Mutating a minibinder against a Bifidobacterium PadR family regulator

The target is a PadR family transcriptional regulator from Bifidobacterium.

Target sequence: MSDSALHEPKWPALWVRAAMRTAILACLEAGPLHGYAIALALEGIGFGRPKGGSLYPILEELKMAGSVVDEWEQSDGGPGRRVYRLTADGRKRLKCERGQWRELADSLASAGMTGNGANQPSNAVIQAASTSSASTAAD

Starting minibinder: SYLRRLLERIRRTLRNGATREQLKEFKKILISLFVEEVEEGEMGEEEAERAIAATIGDDGEIMEDSLYDEATFLLEEVAAAEAAQ

Co-folded model of the target and the binder:
């Protein structure tokens, strides 16, 4: 129980899944990392520690999109391993996605509270539908 | 441990050039590990399917790279678990 809590995501599983690509790009901002190091970095920001089977298909997707590149790195006396690095396009993508995630969070925080009256959010779902134009101001 | 020695053998053999029969053996071993992780609740079925598909390439070189990456990842995971003991 306590051991598994150290590896558990801080966020709900669907949020982690939705943001995983952005999170991986963020983990690579400071420099290239090999697969397990990326998993550790993700754990460090509350995304849990994915298995290689989950992580490598996403890394391949990011490579196919031109957001990262990979290369073999031979360690001193140890086995070589694949490292991943952000491309220039990947850095641009990361900057854009950080902004989009911030705008999404802002939209969720203000939904049902838009307008000028204290009576507006008695049924937040209904009021959010009438004021949902705020989400179109995001990318 | 047995798993550590197995993964070290896999990685070493792949680095030195695995035969076609060794690649089949290693693929079978990794598939069984993914199945075990699904049965233990540590990996979802869709995740395991993607992992298995990722280890099957159009040629042996692509499959070797995928097997090597996974073996390396698992070795690091085992080492971390042993250090936590």
């Amino acid at each position: 129980m306590s051991d598994s809590a150290l590896h558990e995501p801080k966020w709900p599983a669907l949020w982690v899944r939705a943001a995983m690509r952005t999170a991986i790009l963020a983990c690579l901002e400071a420099g290239p990392l090999h697969g397990y190091a990326i998993a550790l970095a993700l754990e460090g920001i509350g995304f849990g520690r994915p298995k290689g089977g989950s992580l490598y298909p996403i890394l391949e997707e990011l490579k196919m999109a031109g957001s990262v590149v990979d290369e073999w790195e031979q360690s001193d006396g140890g086995p070589g391993r694949r490292v991943y690095r952000l491309t220039a396009d990947g850095r641009k993508r990361l900057k854009c996605e950080r902004g989009q995630w911030r705008e999404l969070a802002d939209s969720l925080a203000s939904a049902g509270m838009t307008g000028n009256g204290a009576n507006q959010p008695s049924n937040a779902v209904i009021q959010a539908a009438s004021t949902s134009s705020a989400s179109t101001a995001a990318d | 441990s047995y798993l550590r020695r197995l993964l070290e053998r896999i990685r070493r053999t792949l680095r030195n050039g695995a035969t076609r029969e060794q690649l089949k053996e290693f693929k079978k071993i990794l598939i069984s590990l993914f199945v075990e992780e699904v049965e233990e609740g540590e990996m979802g079925e869709e995740e395991a399917e993607r992992a298995i598909a990722a280890t099957i390439g159009d040629d042996g070189e692509i499959m070797e790279d995928s097997l090597y990456d996974e073996a390396t990842f698992l070795l690091e995971e085992v080492a971390a678990a042993e250090a936590a003991q």

Nothing here was measured in an experiment: the structures and the effects on binding are all computational predictions.

The first step, E77L in the binder's fourth helix, is predicted to bind far worse than the starting design, which stays the reference (the best design so far, on which each step is built). Binder Glu77 lies against target Tyr36 and Lys51 and forms a salt bridge with the lysine. Leucine has no charge to pair with it, which may be the problem, but the mutant cannot be placed reliably on the target, so there are no new contacts to inspect.

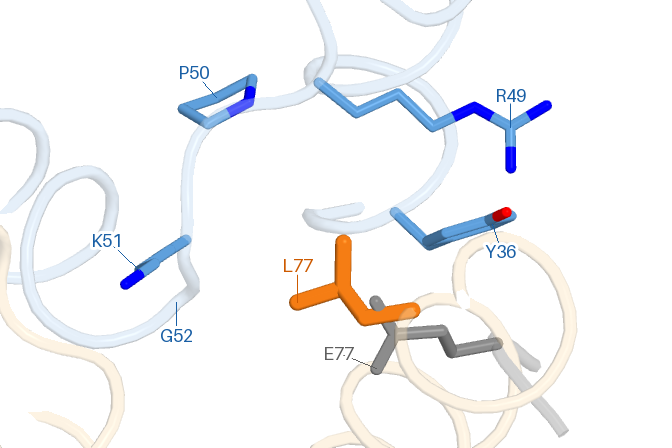
E77L near target Tyr36, Lys51 and Gly52, with the old side chain in gray, the new one in orange and target residues in blue. These views use one predicted model apiece and draw its polar contacts as dashes; the text counts only contacts that most of the models share.

With E47D, in the third helix, the design is predicted to bind worse, and the mutation is dropped. Binder Glu47 touches target Ser54 and hydrogen-bonds to it. Aspartate, one methylene shorter, forms a salt bridge with target Arg17 instead, while binder Glu70 loses its hydrogen bond to the backbone of target Gly53. The new ion pair apparently does not repay those losses.

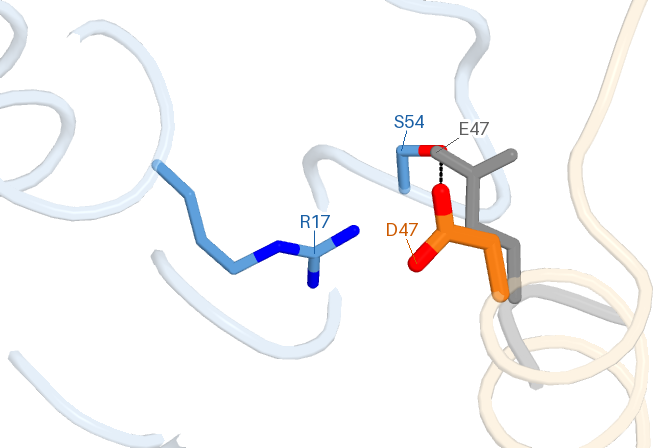
E47D with target Arg17 and Ser54.

Next comes F73I/A80F, both in the fourth helix, and the pair is predicted to bind worse. In the reference, binder Phe73 nestles among target Gly35, Tyr36, Ala39, Lys51, Gly52 and Tyr56. The mutant docks differently, with Ile73 reaching only Tyr36. Binder position 80, which as alanine just grazes Tyr36, now meets target His7. A branched aliphatic side chain plausibly fills the ring's pocket poorly, though the two mutations cannot be judged separately. Neither is kept.

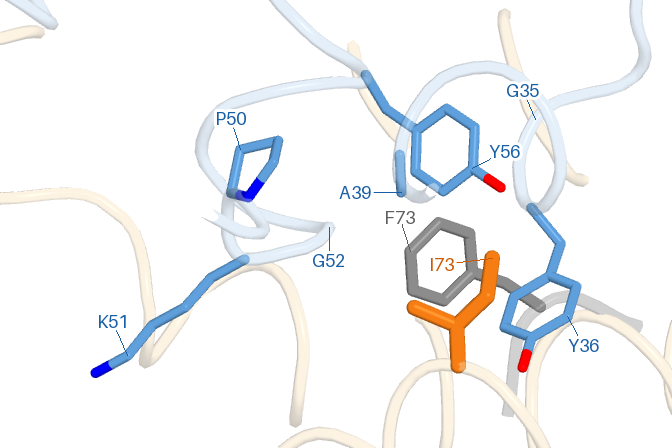
F73I among target Gly35, Tyr36, Ala39, Lys51, Gly52 and Tyr56.

F73H on its own is predicted to bind far worse, so phenylalanine stays. Histidine keeps a flat ring, but a smaller and more polar one, which in this design may be a poor match for the surface between target Tyr36 and Tyr56. No dependable bound structure emerges to check that idea.

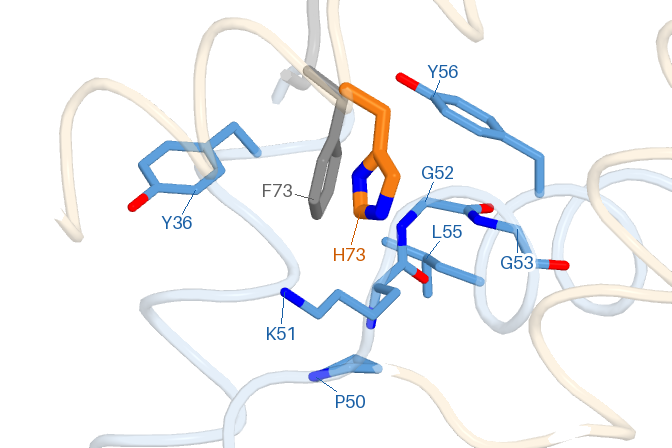
F73H overlaid on the reference pose, with target Tyr36, Lys51, Gly52 and Tyr56.

Returning to position 77, E77W is predicted to bind worse and is set aside. The binder adopts another orientation, in which Trp77 covers target Gly35, Tyr36, Ala39, Pro50, Lys51, Gly52 and Leu55, largely the patch that Phe73 occupies in the reference. The salt bridge to Lys51 is gone. Together with the leucine result, this suggests that hydrophobic bulk is no substitute for the carboxylate here.

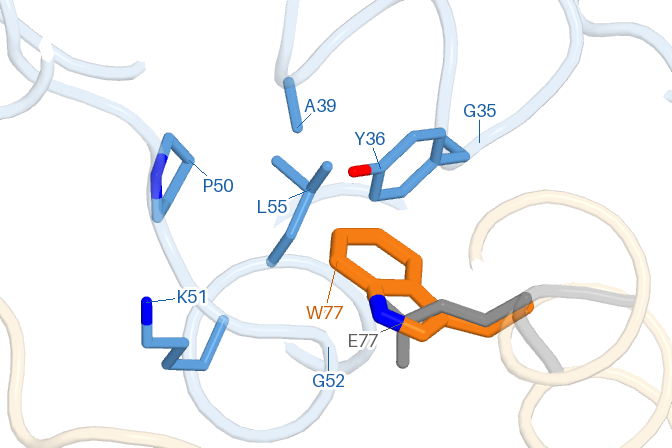
E77W with the old binder overlaid on the new pose, showing target Tyr36, Ala39, Lys51 and Leu55.

D65V, early in the fourth helix, is predicted to bind better and becomes the reference. Binder Asp65 gives up a salt bridge with target Arg82, and the valine rests on target Trp72, a natural partner for a nonpolar side chain. The whole binder also shifts. In its second helix, Phe34 now meets target Gly52 and Tyr56, and Glu37 hydrogen-bonds to the Gly52 backbone. Meanwhile binder Arg11 leaves target Pro79, Met43 leaves target Lys51, and Glu47 loses its hydrogen bond to target Ser54. The gain may owe as much to this repositioning as to the valine's own contact.

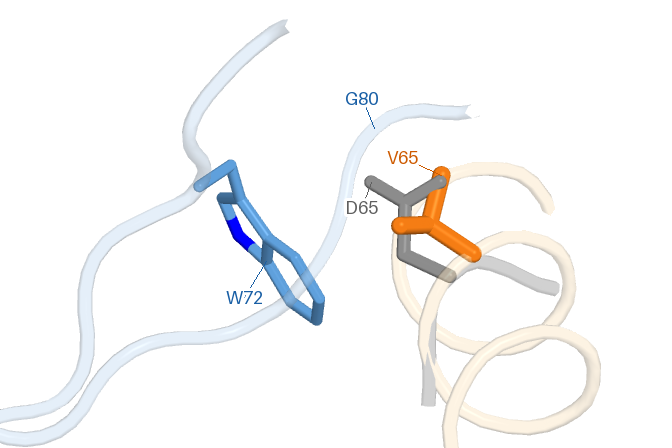
D65V with the old binder overlaid on the new pose, beside target Trp72 and Gly80.

Adding F34L/E70M gives a design that is predicted to bind better, and both mutations are carried forward. Binder Leu34 keeps the phenylalanine's contacts with target Gly52 and Gly53 but not Tyr56, while Met70 lies against Tyr56 as the glutamate did. Binder Asp69 gains a hydrogen bond to that tyrosine, and binder Val38 and Thr55 lose touch with target Gly53 and Tyr56, respectively. Flexible, uncharged methionine is probably a more comfortable neighbor for an aromatic ring, but neither mutation is tested alone, so the credit belongs to the pair.

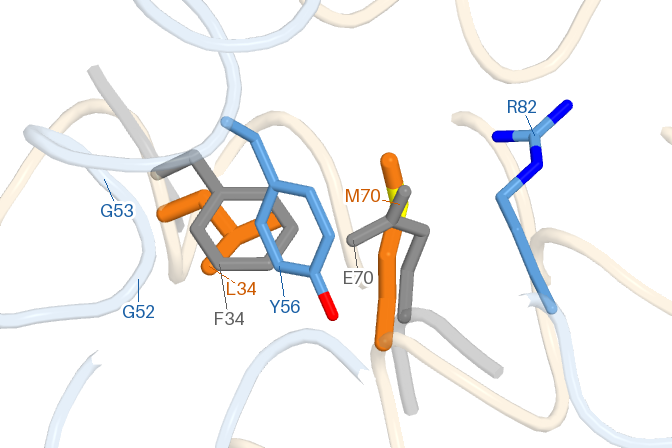
F34L/E70M with target Gly52, Gly53, Tyr56 and Arg82.

In the loop after the second helix, E42Y is predicted to bind far worse and is discarded. Binder Glu42 sits against target Arg17 and hydrogen-bonds to target Ser54. Tyrosine finds no lasting partner, and the binder docks in a different way. An acidic side chain seems to suit this polar, positively charged spot more than a bulky ring does.

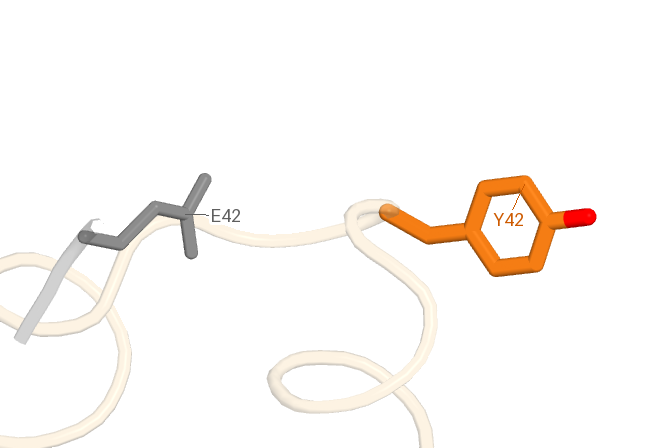
E42Y with the old binder overlaid on the new pose and no target residue near enough to be drawn.

V65D restores the original residue at position 65, and the result is predicted to bind better, making it the new reference. By now binder Val65 contacts target Trp72, Gly80 and Arg82. The aspartate keeps only Trp72 and does not recover its old salt bridge. The new contacts appear elsewhere: binder Asp69 adds Trp72 and a salt bridge to target Arg81, and Val38 returns to target Gly53, although Phe73 slips off target Ala39. Since opposite mutations each help in turn, the preference at 65 probably depends on the pose and the surrounding sequence, both of which have changed since the start.

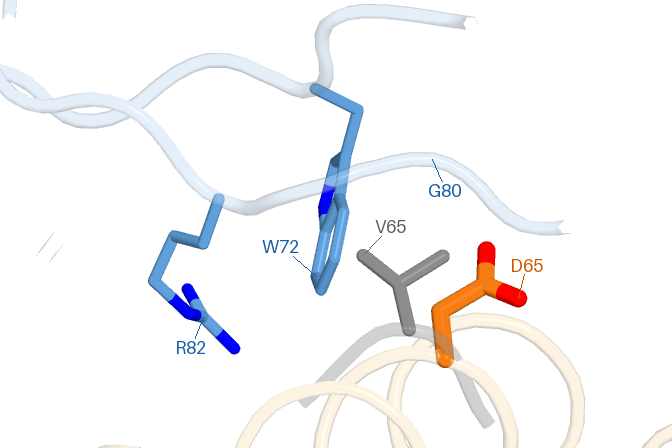
V65D with target Trp72, Gly80 and Arg82.

T55H, in the third helix, is predicted to bind about as well as the reference, which therefore stands. Binder Thr55 hydrogen-bonds to target Glu60 and, through its backbone, to target Arg82. Histidine keeps both bonds, adds one to target Tyr84, and presses against target Tyr56, Leu59, Glu60, Arg82 and Tyr84. The contacts do not explain why this larger footprint brings no gain.

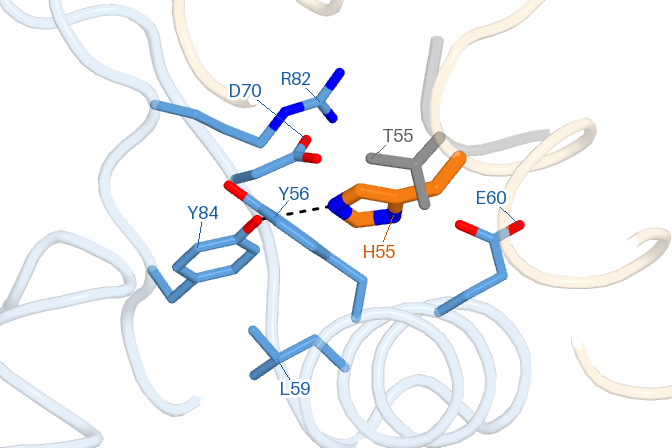
T55H with target Tyr56, Leu59, Glu60, Arg82 and Tyr84.

Predicted binding is essentially unchanged by F73W, and it is not adopted. Tryptophan covers target Gly35, Tyr36, Gly52, Leu55 and Tyr56 as phenylalanine does, but misses Lys51. Binder Glu77 picks up target Tyr36, while the hydrogen bonds from binder Thr55 to target Glu60 and from binder Asp69 to target Tyr56 disappear. The pocket appears to accept a larger ring, perhaps at some cost to the polar contacts around it.

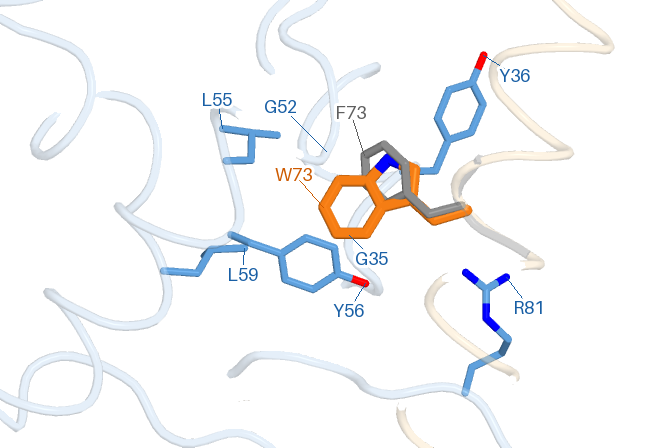
F73W with target Gly35, Tyr36, Gly52, Leu55 and Tyr56.

The step R15Q, in the first helix, is predicted to bind far worse, and arginine is retained. Binder Arg15 only brushes the target loop of Gly77, Gly78 and Pro79, yet the glutamine variant has no trustworthy placement. Such light contact does not account for so large an effect. The lost charge might matter to the binder's own fold, but that is a guess.

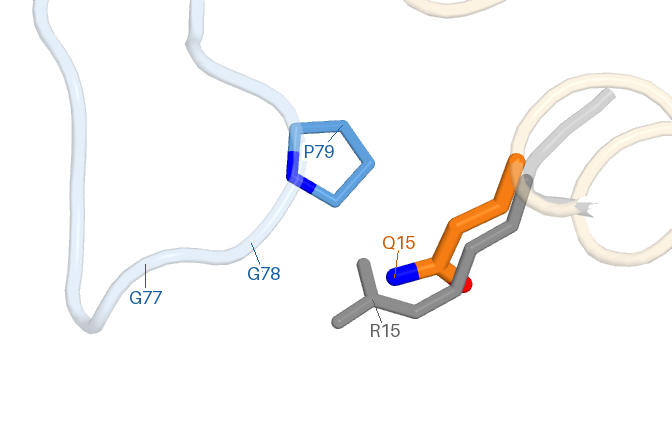
R15Q overlaid on the reference pose, beside target Gly77, Gly78 and Pro79.

Tried on the current reference, F73H is predicted to bind far worse and is rejected. Binder Phe73 is now surrounded by target Gly35, Tyr36, Lys51, Gly52, Leu55 and Tyr56, and with histidine there the binder again fails to settle into a convincing complex. The contacts gained since the start seem insufficient to absorb this substitution by itself.

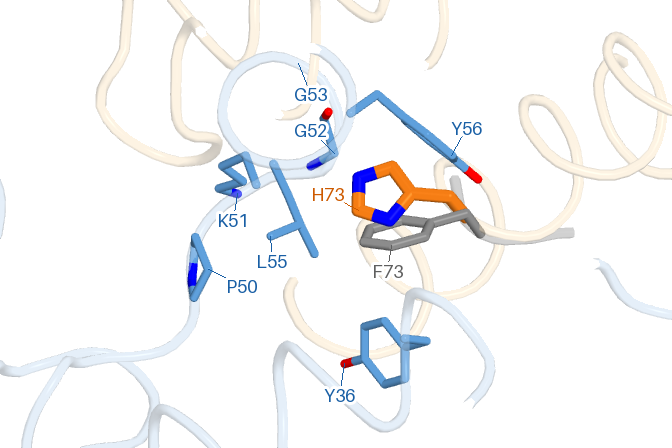
F73H overlaid on the current reference pose, with target Tyr36, Lys51, Gly52, Leu55 and Tyr56.

The double mutant L34R/F73I is predicted to bind far worse, leaving the reference as it is. Binder Leu34, which here touches target Gly52, Gly53 and Tyr56, shares a patch with Phe73. Putting a long cation near target Lys51 and removing the aromatic ring could each disrupt that patch, but the mutations come together and yield no reliable structure, so the blame cannot be divided.

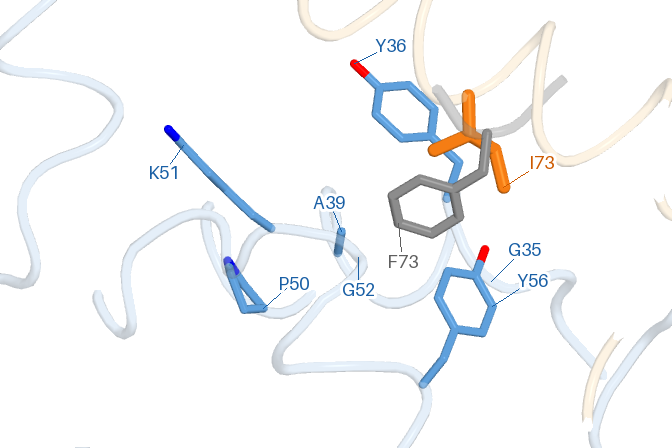
The F73I mutation of L34R/F73I, with target Tyr36, Lys51, Gly52 and Tyr56.

With G41A/F73H, the design is predicted to bind about the same as the reference, and neither mutation is taken up. Binder Ala41, in a loop, only skims target Arg17, as the glycine does. His73 now sits against target Tyr36, Gly52, Leu55 and Tyr56, hydrogen-bonding to Tyr56 and to the backbone of Pro50 and Gly52. Elsewhere binder Glu42 gains contact with Arg17, and binder Glu61 and Ile62 with target Trp72. Binder Thr55 loses its bond to target Glu60, Tyr68 leaves target Pro79, and Asp69 leaves Trp72. Histidine may thus be tolerable when its polar atoms find partners. Ala41 is the only difference from F73H alone, but its own contacts do not explain the rescue.

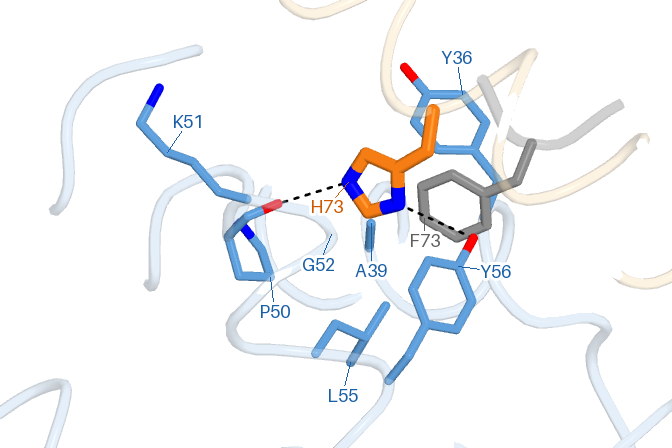
The F73H mutation of G41A/F73H, with target Tyr36, Pro50, Gly52, Leu55 and Tyr56.

F73S is predicted to bind far worse and is not kept. No credible docking is found for it. Serine is small and polar, and would presumably leave empty most of the space that the ring fills between target Tyr36, Leu55 and Tyr56.

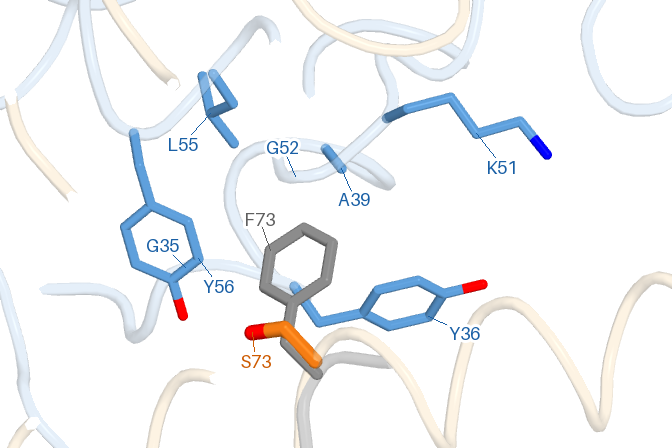
F73S overlaid on the reference pose, with target Gly35, Tyr36, Gly52, Leu55 and Tyr56.

The best design overall is the reference reached with V65D. Because position 65 has returned to aspartate, it differs from the start only by F34L/E70M, yet it is predicted to bind far better, with a confidently modelled interface.

Final sequence: SYLRRLLERIRRTLRNGATREQLKEFKKILISLLVEEVEEGEMGEEEAERAIAATIGDDGEIMEDSLYDMATFLLEEVAAAEAAQ

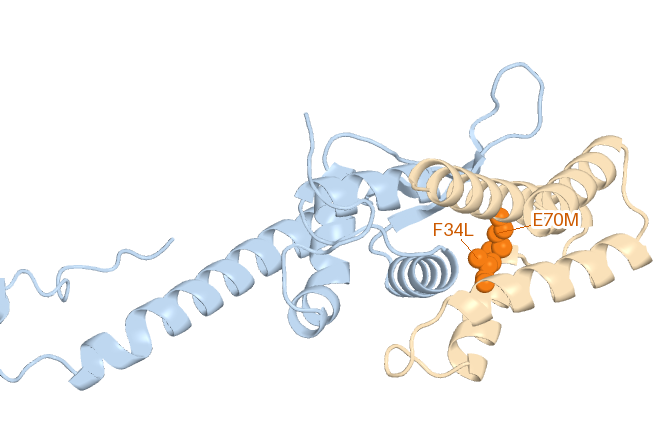
The final complex, with the target in pale blue, the binder in pale orange and the side chains changed by F34L/E70M as orange spheres.

The predictions favor a large aromatic side chain at binder position 73, filling the pocket lined by target Gly35, Tyr36, Lys51, Gly52, Leu55 and Tyr56. Phenylalanine and tryptophan serve about equally, while histidine keeps up only alongside Ala41. Next to it, they favor the nonpolar pair Leu34 and Met70 over target Gly52, Gly53 and Tyr56.

Around that core, the favored residues are mostly acidic. Binder Glu37 and Glu77 lie against target Lys51 and hydrogen-bond to the neighboring glycine backbone, Glu42 bonds to target Ser54, and Asp69 and Glu76 pair with target Arg81, though of these only 42 and 77 are tested by mutation. Aspartate is preferred to valine at 65 in the final setting, and position 55 takes threonine or histidine opposite target Glu60. The predictions argue against serine at 73, isoleucine there in either combination tried (one of them with arginine at 34), hydrophobic or aromatic replacements for Glu77 and Glu42, shortening Glu47 in the starting pose, and trading Arg15 for glutamine.